# Nanobody substitutions against a Pseudomonadota metallophosphoesterase

The nanobody covers a patch of this metallophosphoesterase made of a strand near the N-terminus, an acidic loop, and the end of a helix with the turn that follows it. The surface offers charged side chains and exposed backbone groups. All structures and outcomes here are computed, not measured, and real binding may differ.

Target sequence: MQDAVRRVEAPGPVAVIGDIHGEAGLLARLLERLPEDALVVCVGDLGDRGPDTRGVLDRLIERGAVGVLGNHDLWLRDWAVGRGFDRMALTPSMGGVTTLQSYGVKPGDIEAQAPRVPEHHRRWLAALPVALDLVVAGQPWWVIHAGVPLHVRFPPGIELAELVPWLAREAPEALLWPKTPPDMMIPVDRPVIMGHQPQPRPLDLGHLIAVDTGSGRGGALSALLLPERRFLTIR

Starting nanobody (VHH): DVQLQESGGGLVQAGGSLRLSCAASGSIDSFNLMGWWRQAPGKEREFVARIGIVGVTKLADSVKGRFTISIDSAENTLALQMNRLKPEDTAVYYCFANRNAQYWGQGTQVTVSS

Structure prediction before any mutation:
């Protein structure tokens, strides 16, 4: 079993990149704007909709990126590692046809074509946690794809510092799927950086930072730069 | 806990060559990214070269054609071959690696005399 929470430390600079959704061109331009020693962190939703999911993973892996799962990454990971193919990926709402096309999948048995995903892509996807315990220049953050929604269920009496680890282990879907607005998030023990919910521009609400600006649906690709706590956006 | 140790620095005449090595505790194949940065006196640290997990390299424009970065998995080392050295290459050279954190070596001095 992969760890549900992974700890990562860096002195900075760090760039936390919003949902990419197969836009390898936007990703390439964003990466060109970063210092070469910047740690790249993704918030999940690497593929689907946009045309070049394979190119997105190639770039992230070669850049030494870390990150978390998004809800769109679940079917891709499971298919790539041989756990079967979820046909929900083919729906217009998921937009996974373009991901399959980027790996050269042909008409026919999609499940049998999982070996078209390179081995290093499979290993990298399999290693993605649900939540990232990120420390930049001594300042702690959470990276969680869907944030921590206000109405999430949890055990009575749970310590605040244990809430994210518990959810990541016991109810990971609550950190991946809910379409809860950024202003309806629980303030947890440290600021949370999230994607999942596209915004017209990145938002910093203090305890919650939203970096999804609609890549893959005609929007921009944005990043939070740490420790400076400012945004970079590529249109 | 990762430790990086550079070696191979020293004094060399302009036009000469030098090979830097970086030894890592643990398997060098476990890193997502490795590379070399350098810092000259009074200047900011600057990128020199990096190599990714599948062997794709990038070099700074100022060293392209002169420097080569490589990994020797059998020796468990990262190397920087530096040819046609110039006085402007004089700096402390730092090994860098990325996995679950960023790791820096202590640095090795390279001095290129005219």
């Amino acid at each position: 079993m992969q760890d549900a929470v992974r700890r990562v430390e860096a002195p900075g600079p760090v760039a936390v990149i919003g949902d990419i959704h197969g836009e390898a061109g936007l990703l390439a331009r964003l990466l060109e704007r970063l210092p070469e020693d910047a740690l790249v962190v993704c918030v999940g939703d690497l593929g689907d909709r946009g045309p070049d999911t394979r190119g997105v993973l190639d770039r992230l892996i070669e850049r030494g990126a870390v990150g978390v799962l998004g809800n769109h990454d679940l079917w891709l990971r499971d298919w790539a590692v041989g756990r079967g193919f979820d046909r929900m990926a083919l729906t217009p709402s998921m937009g996974g046809v373009t991901t399959l096309q980027s790996y050269g999948v042909k008409p026919g048995d999609i499940e049998a074509q999982a070996p078209r995903v390179p081995e290093h892509h499979r290993r990298w996807l399999a290693a993605l946690p649900v939540a990232l315990d990120l420390v930049v220049a001594g300042q702690p953050w959470w990276v969680i794809h869907a944030g921590v929604p206000l109405h999430v269920r949890f055990p009575p009496g749970i310590e605040l510092a244990e809430l994210v680890p518990w959810l990541a282990r016991e109810a990971p879907e609550a950190l991946l799927w809910p379409k809860t607005p950024p202003d309806m998030m629980i303030p947890v023990d440290r600021p949370v950086i999230m994607g999942h919910q596209p915004q017209p521009r990145p938002l910093d609400l203090g305890h919650l930072i939203a970096v999804d600006t609609g890549s893959g649906r005609g929007g921009a690709l944005s990043a939070l730069l740490l420790p400076e706590r400012r945004f970079l956006t590529i249109r | 806990d990762v430790q990086l140790q550079e070696s191979g620095g020293g004094l060399v005449q302009a036009g000469g060559s030098l090979r830097l090595s970086c030894a890592a505790s643990g398997s060098i194949d476990s890193f997502n990214l490795m590379g070399w940065w350098r810092q000259a006196p009074g200047k900011e640290r600057e990128f020199v070269a990096r190599i990714g997990i599948v062997g794709v390299t990038k070099l700074a424009d100022s060293v392209k054609g002169r420097f080569t970065i490589s990994i020797d998995s059998a020796e468990n080392t990262l190397a920087l071959q530096m040819n046609r050295l110039k006085p402007e290459d004089t700096a402390v050279y730092y090994c860098f690696a990325n996995r679950n954190a960023q790791y820096w070596g202590q640095g090795t001095q390279v001095t290129v005399s005219s």

Numbering is sequential along each chain and follows no antibody scheme. At the start, the binder's framework meets target E36 and D37, CDR1 meets target G64, CDR2 lies around target E62, and CDR3 reaches the strand at target E9. Each candidate is built on and compared with the reference, the best design up to that point. Substitutions are always in the binder.

## 1. Position 100

Changing N to D at position 100, in CDR3, is predicted to be advantageous, and this candidate becomes the reference. Both residues form a backbone-to-backbone hydrogen bond with target E9, while binder A101 loses its packing against E9. These contacts do not explain the gain, though the new negative charge may suit a strand that also carries target R6 and R7.

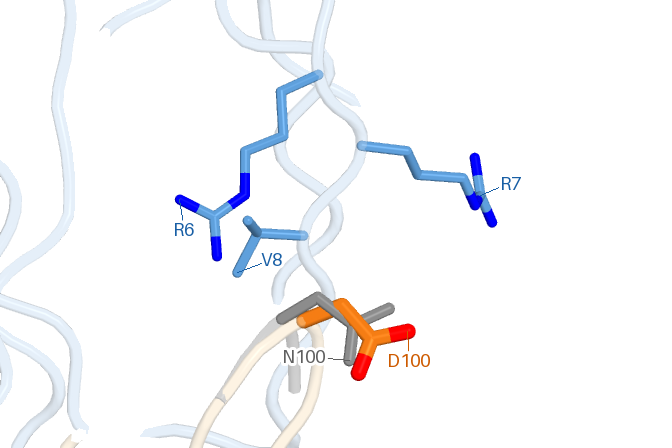
N to D at position 100 near target R6, R7 and V8, with the old side chain gray, the new one orange and the target's residues blue. Only one of the repeated predictions is pictured each time, with dashes for its possible hydrogen bonds; only those that persist from model to model count as bonds in the text.

## 2. Position 100

With D to R at position 100, the candidate is far inferior by the score and is dropped. D100 hydrogen-bonds to the backbone of target E9, but the R100 variant cannot be placed reliably on the target. A long, positive side chain may be unwelcome near target R6 and R7.

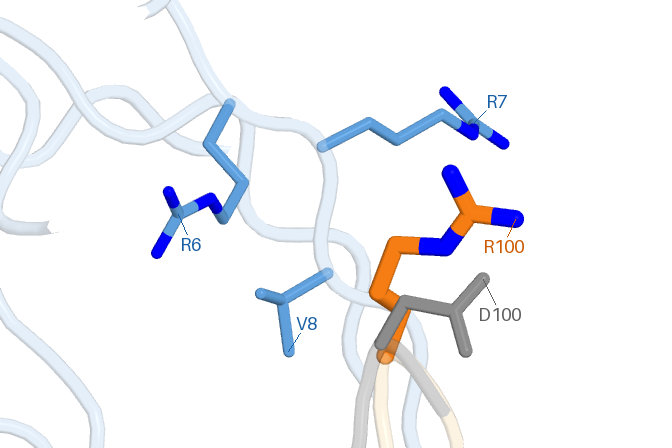
D to R at position 100, with target R6, R7 and V8.

## 3. Position 54

V to G at position 54, in CDR2, is predicted to bind more weakly, so V stays. In the reference, V54 rests against target E62 and H120, and its backbone hydrogen-bonds to E62. Glycine only grazes H120. Removing the side chain probably costs packing and may loosen the loop.

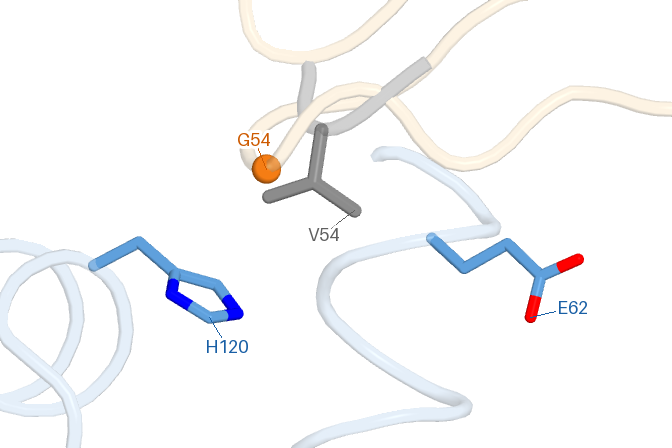
V to G at position 54, with target E62 and H120.

## 4. Positions 33, 52 and 56

This candidate combines L to V at position 33, G to R at position 52 and V to A at position 56. It is predicted to be very damaging and is set aside. In the reference, L33 in CDR1 lies against target R63, while in CDR2, G52 skims target E62 and V56 leans on it. The variant has no dependable binding position. Smaller side chains at 33 and 56 could lose packing, and arginine could crowd 52, but the effects cannot be separated.

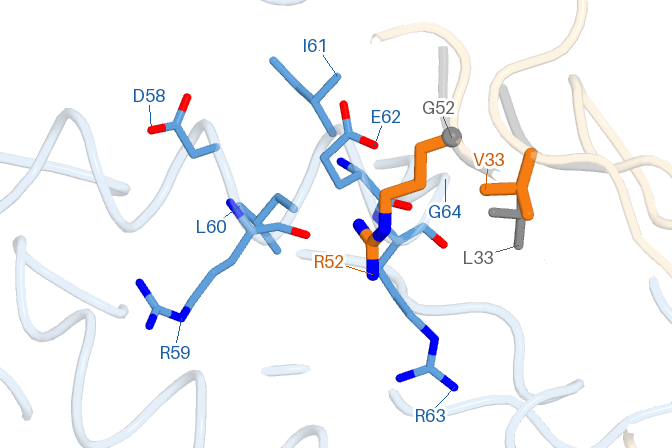
G to R at position 52 and L to V at position 33, laid onto the earlier design's pose near target I61, E62, R63 and G64.

## 5. Position 52

On its own, G to N at position 52 is predicted to destabilize the complex severely, and the reference stands. Glycine makes only faint contact with target E62, and with asparagine the modelled placement becomes uncertain. There may be little room here, or the loop may need a backbone shape that asparagine disturbs.

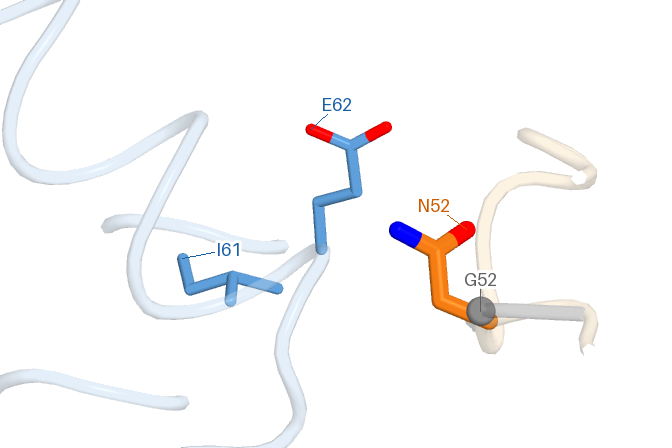
G to N at position 52, with target I61 and E62.

## 6. Positions 32, 50 and 52

The substitutions are N to I at position 32, R to E at position 50 and G to K at position 52. The candidate is far inferior by the score and is not kept. In the reference, N32 in CDR1 touches target G64, and R50 in CDR2 forms a salt bridge with target E36 and a hydrogen bond to the backbone of target E62. No credible arrangement emerges for the variant. Glutamate at 50 would face a like charge, and lysine at 52 adds bulk beside E62, but no single cause is isolated.

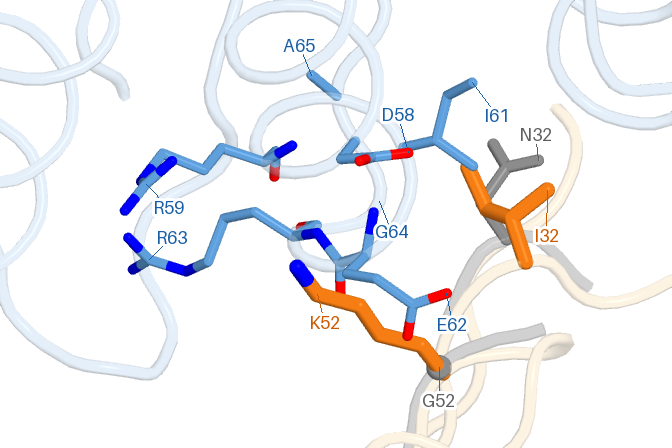
N to I at position 32 and G to K at position 52, laid onto the earlier design's pose near target E62, R63 and G64.

## 7. Positions 32, 56 and 101

Together, N to G at position 32, V to Y at position 56 and A to V at position 101 are predicted to bind far more weakly, and none is retained. The original residues meet target G64, E62 and, lightly, E9, respectively. The variant's position on the target is unresolved, so lost packing at 32 and crowding at 56 or 101 remain only possibilities.

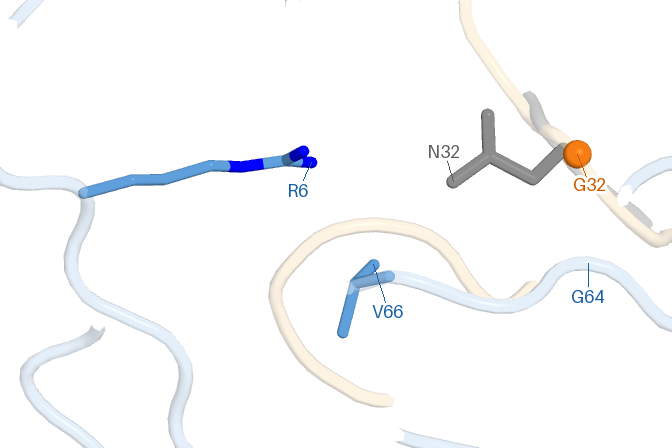
N to G at position 32, with target R6, G64 and V66.

## 8. Position 98

N to R at position 98, in CDR3, is predicted to stabilize the complex, and this candidate is the new reference. Asparagine hydrogen-bonds to the backbone of target G64. Arginine instead bonds to the backbone of target D37 and lays its long side chain against target L39. That reach appears to outweigh both the nearby positive charge of target R63 and the loss of binder Q102's hydrogen bond to D37.

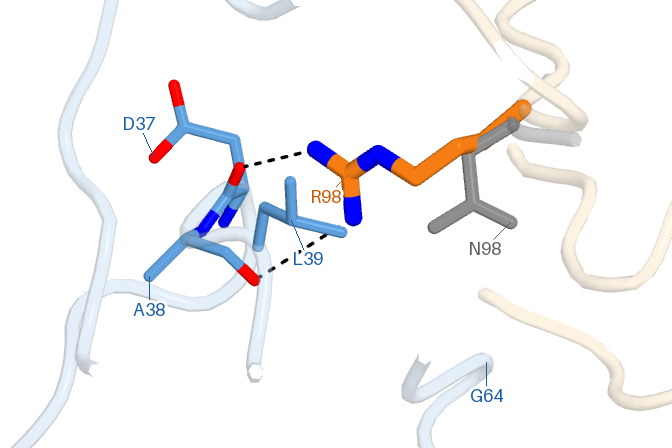
N to R at position 98, with target D37, A38, L39 and G64.

## 9. Position 54

V to I at position 54 is predicted to be tolerated, with no clear gain, so V is kept. Both branched, nonpolar side chains sit against target H120. Valine seems already large enough for this contact.

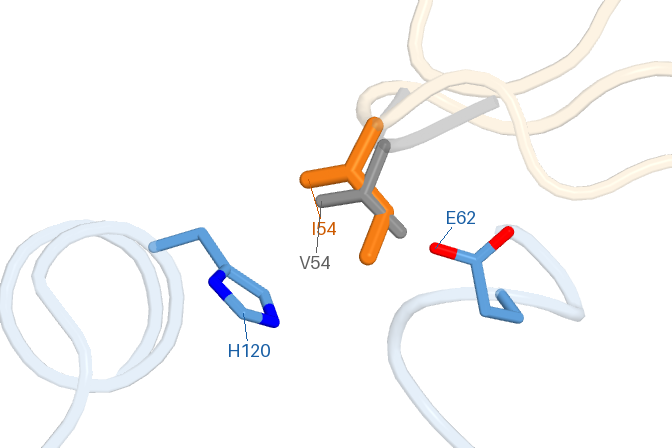
V to I at position 54, with target E62 and H120.

## 10. Position 50

Replacing R with Y at position 50 is predicted to be highly damaging, and arginine remains. Tyrosine still touches target E36, but the salt bridge to it and the hydrogen bond to the backbone of target E62 are gone. Packing, even with a positive charge removed from beside target R63, apparently cannot replace those polar links.

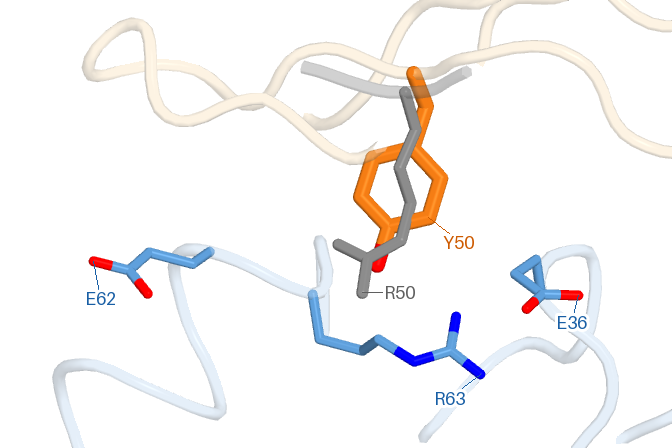
R to Y at position 50, with target E36, E62 and R63.

## 11. Positions 98, 100 and 102

CDR3 receives R to Q at position 98, D to N at position 100 and Q to S at position 102. The result is far inferior by the score and is discarded. Q98 keeps the contacts with target D37 and L39, and N100 keeps the backbone bond to target E9. Serine, however, only brushes target P11, where Q102 packs. Elsewhere, binder R50 loses its bond to target E62, and binder F96 gains contact with D37. Reverting position 100 undoes an earlier gain, but the share of each substitution is unknown.

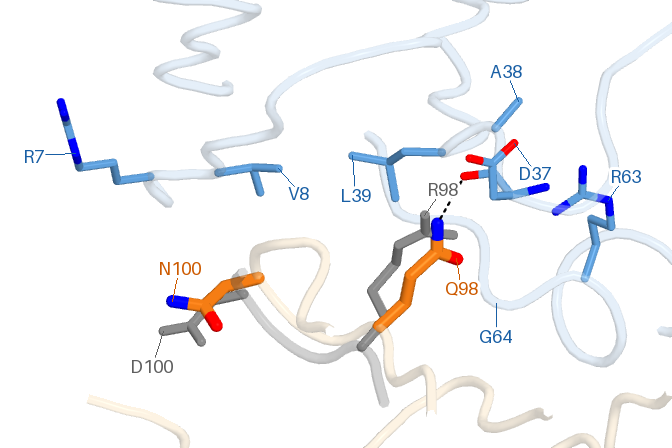
R to Q at position 98 and D to N at position 100, with target R7, V8, D37 and L39.

## 12. Position 55

G to K at position 55, in CDR2, leaves predicted binding about the same, and the reference is unchanged. Neither residue makes lasting contact with the target, so the lysine probably points into solvent.

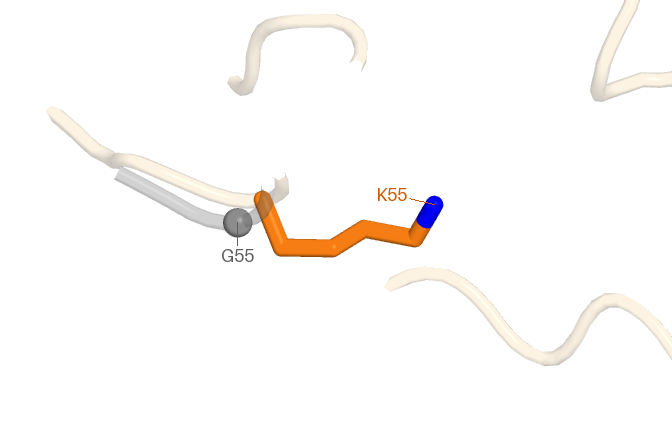
G to K at position 55, with no target residue close enough to be drawn.

## 13. Positions 52, 55 and 101

A candidate with G to S at position 52, G to K at position 55 and A to K at position 101 is predicted to bind more tightly, and all three carry forward. Light contacts become firmer: S52 settles against target E62, and K101 against target E9, where a positive charge is plausible although no salt bridge is seen. Binder V54 also gains contact with target I61. K55 stays clear of the target and is neutral alone, so the gain probably comes from 52, 101 or both.

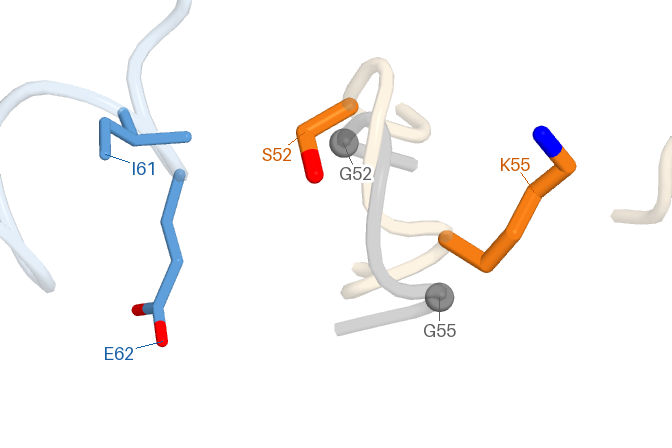
G to S at position 52 and G to K at position 55, with target I61 and E62.

## 14. Position 53

For I to T at position 53, in CDR2, predicted binding hardly changes, and isoleucine stays. Either side chain makes only marginal contact with target I61, which may be why a smaller, more polar residue matters little.

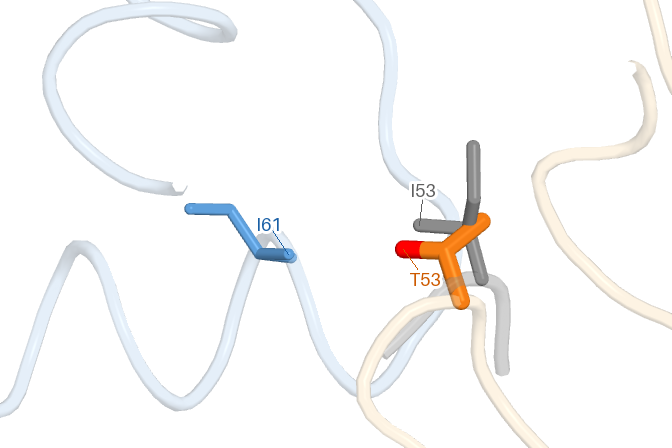
I to T at position 53, with target I61.

## 15. Position 52

S to N at position 52 is predicted to bind much more weakly, so serine is retained. Asparagine keeps the packing against target E62 and adds a hydrogen bond to its backbone, but binder V54 loses contact with target I61. As in candidate 5, the larger side chain may displace the loop, costing more than a new bond returns.

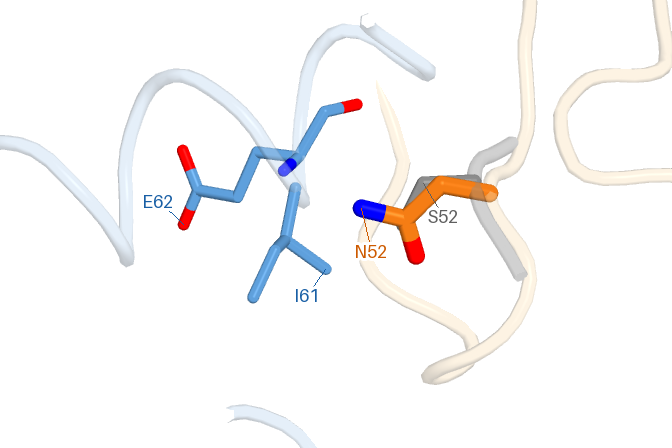
S to N at position 52, with target I61 and E62.

## 16. Positions 33, 98 and 100

L to Y at position 33, R to P at position 98 and D to Y at position 100 are together predicted to destabilize the complex greatly, and the reference holds. L33 lightly touches target E62 to G64, R98 engages target D37 and L39, and D100 bonds to target E9. The variant has no trustworthy placement. Proline cannot supply arginine's hydrogen bond and may bend CDR3, and both tyrosines add bulk, so any of the three could contribute.

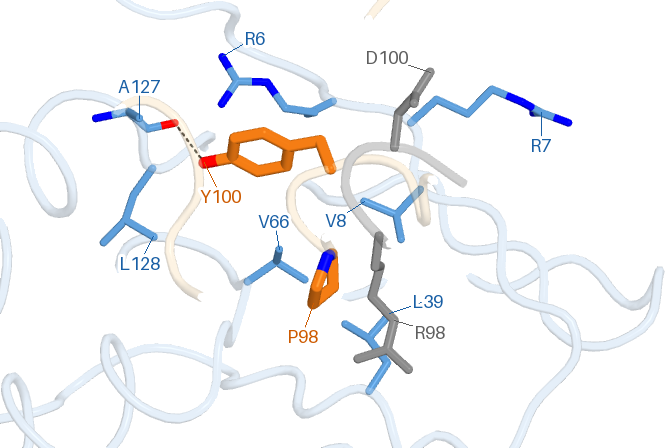
D to Y at position 100 and R to P at position 98, with target R6, R7, V8 and L39.

## The resulting design

Candidate 13 is the best overall. It carries S52, K55, R98, D100 and K101, has a confidently modelled interface, and is far superior to the start by the score.

Final sequence: DVQLQESGGGLVQAGGSLRLSCAASGSIDSFNLMGWWRQAPGKEREFVARISIVKVTKLADSVKGRFTISIDSAENTLALQMNRLKPEDTAVYYCFARRDKQYWGQGTQVTVSS

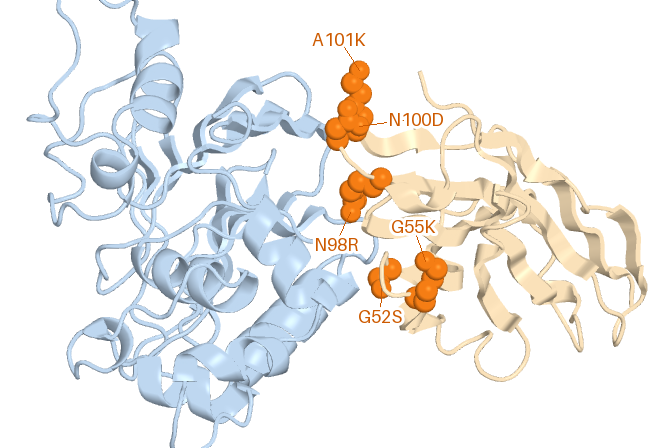
The whole final complex, with the target pale blue, the binder pale orange and the side chains that differ from the start as orange spheres.

## What this target wants from a binder

The predictions favor positive charge facing the target's acidic loop. Binder R50 and K58 form salt bridges with target E36, supported by framework W37 and F47, although of these only R50 is tested. In CDR3, they favor R98, which reaches target D37 and L39, and an acidic D100, whose backbone pairs with target E9. Binder K101 and Q102 add packing against target E9 and P11.

Around the target's helix end, the predictions favor a small residue at binder position 52, with serine in the best design, and a branched nonpolar one, V or I, at 54 against target H120. Binder V56 and N32 cover target E62 and G64, and positions 53 and 55 accept the changes tried.

The predictions argue against tyrosine at 50, asparagine at 52, glycine at 54 and arginine at 100. Long basic side chains at 52 and proline at 98 are also suspect, though they appear only alongside other substitutions.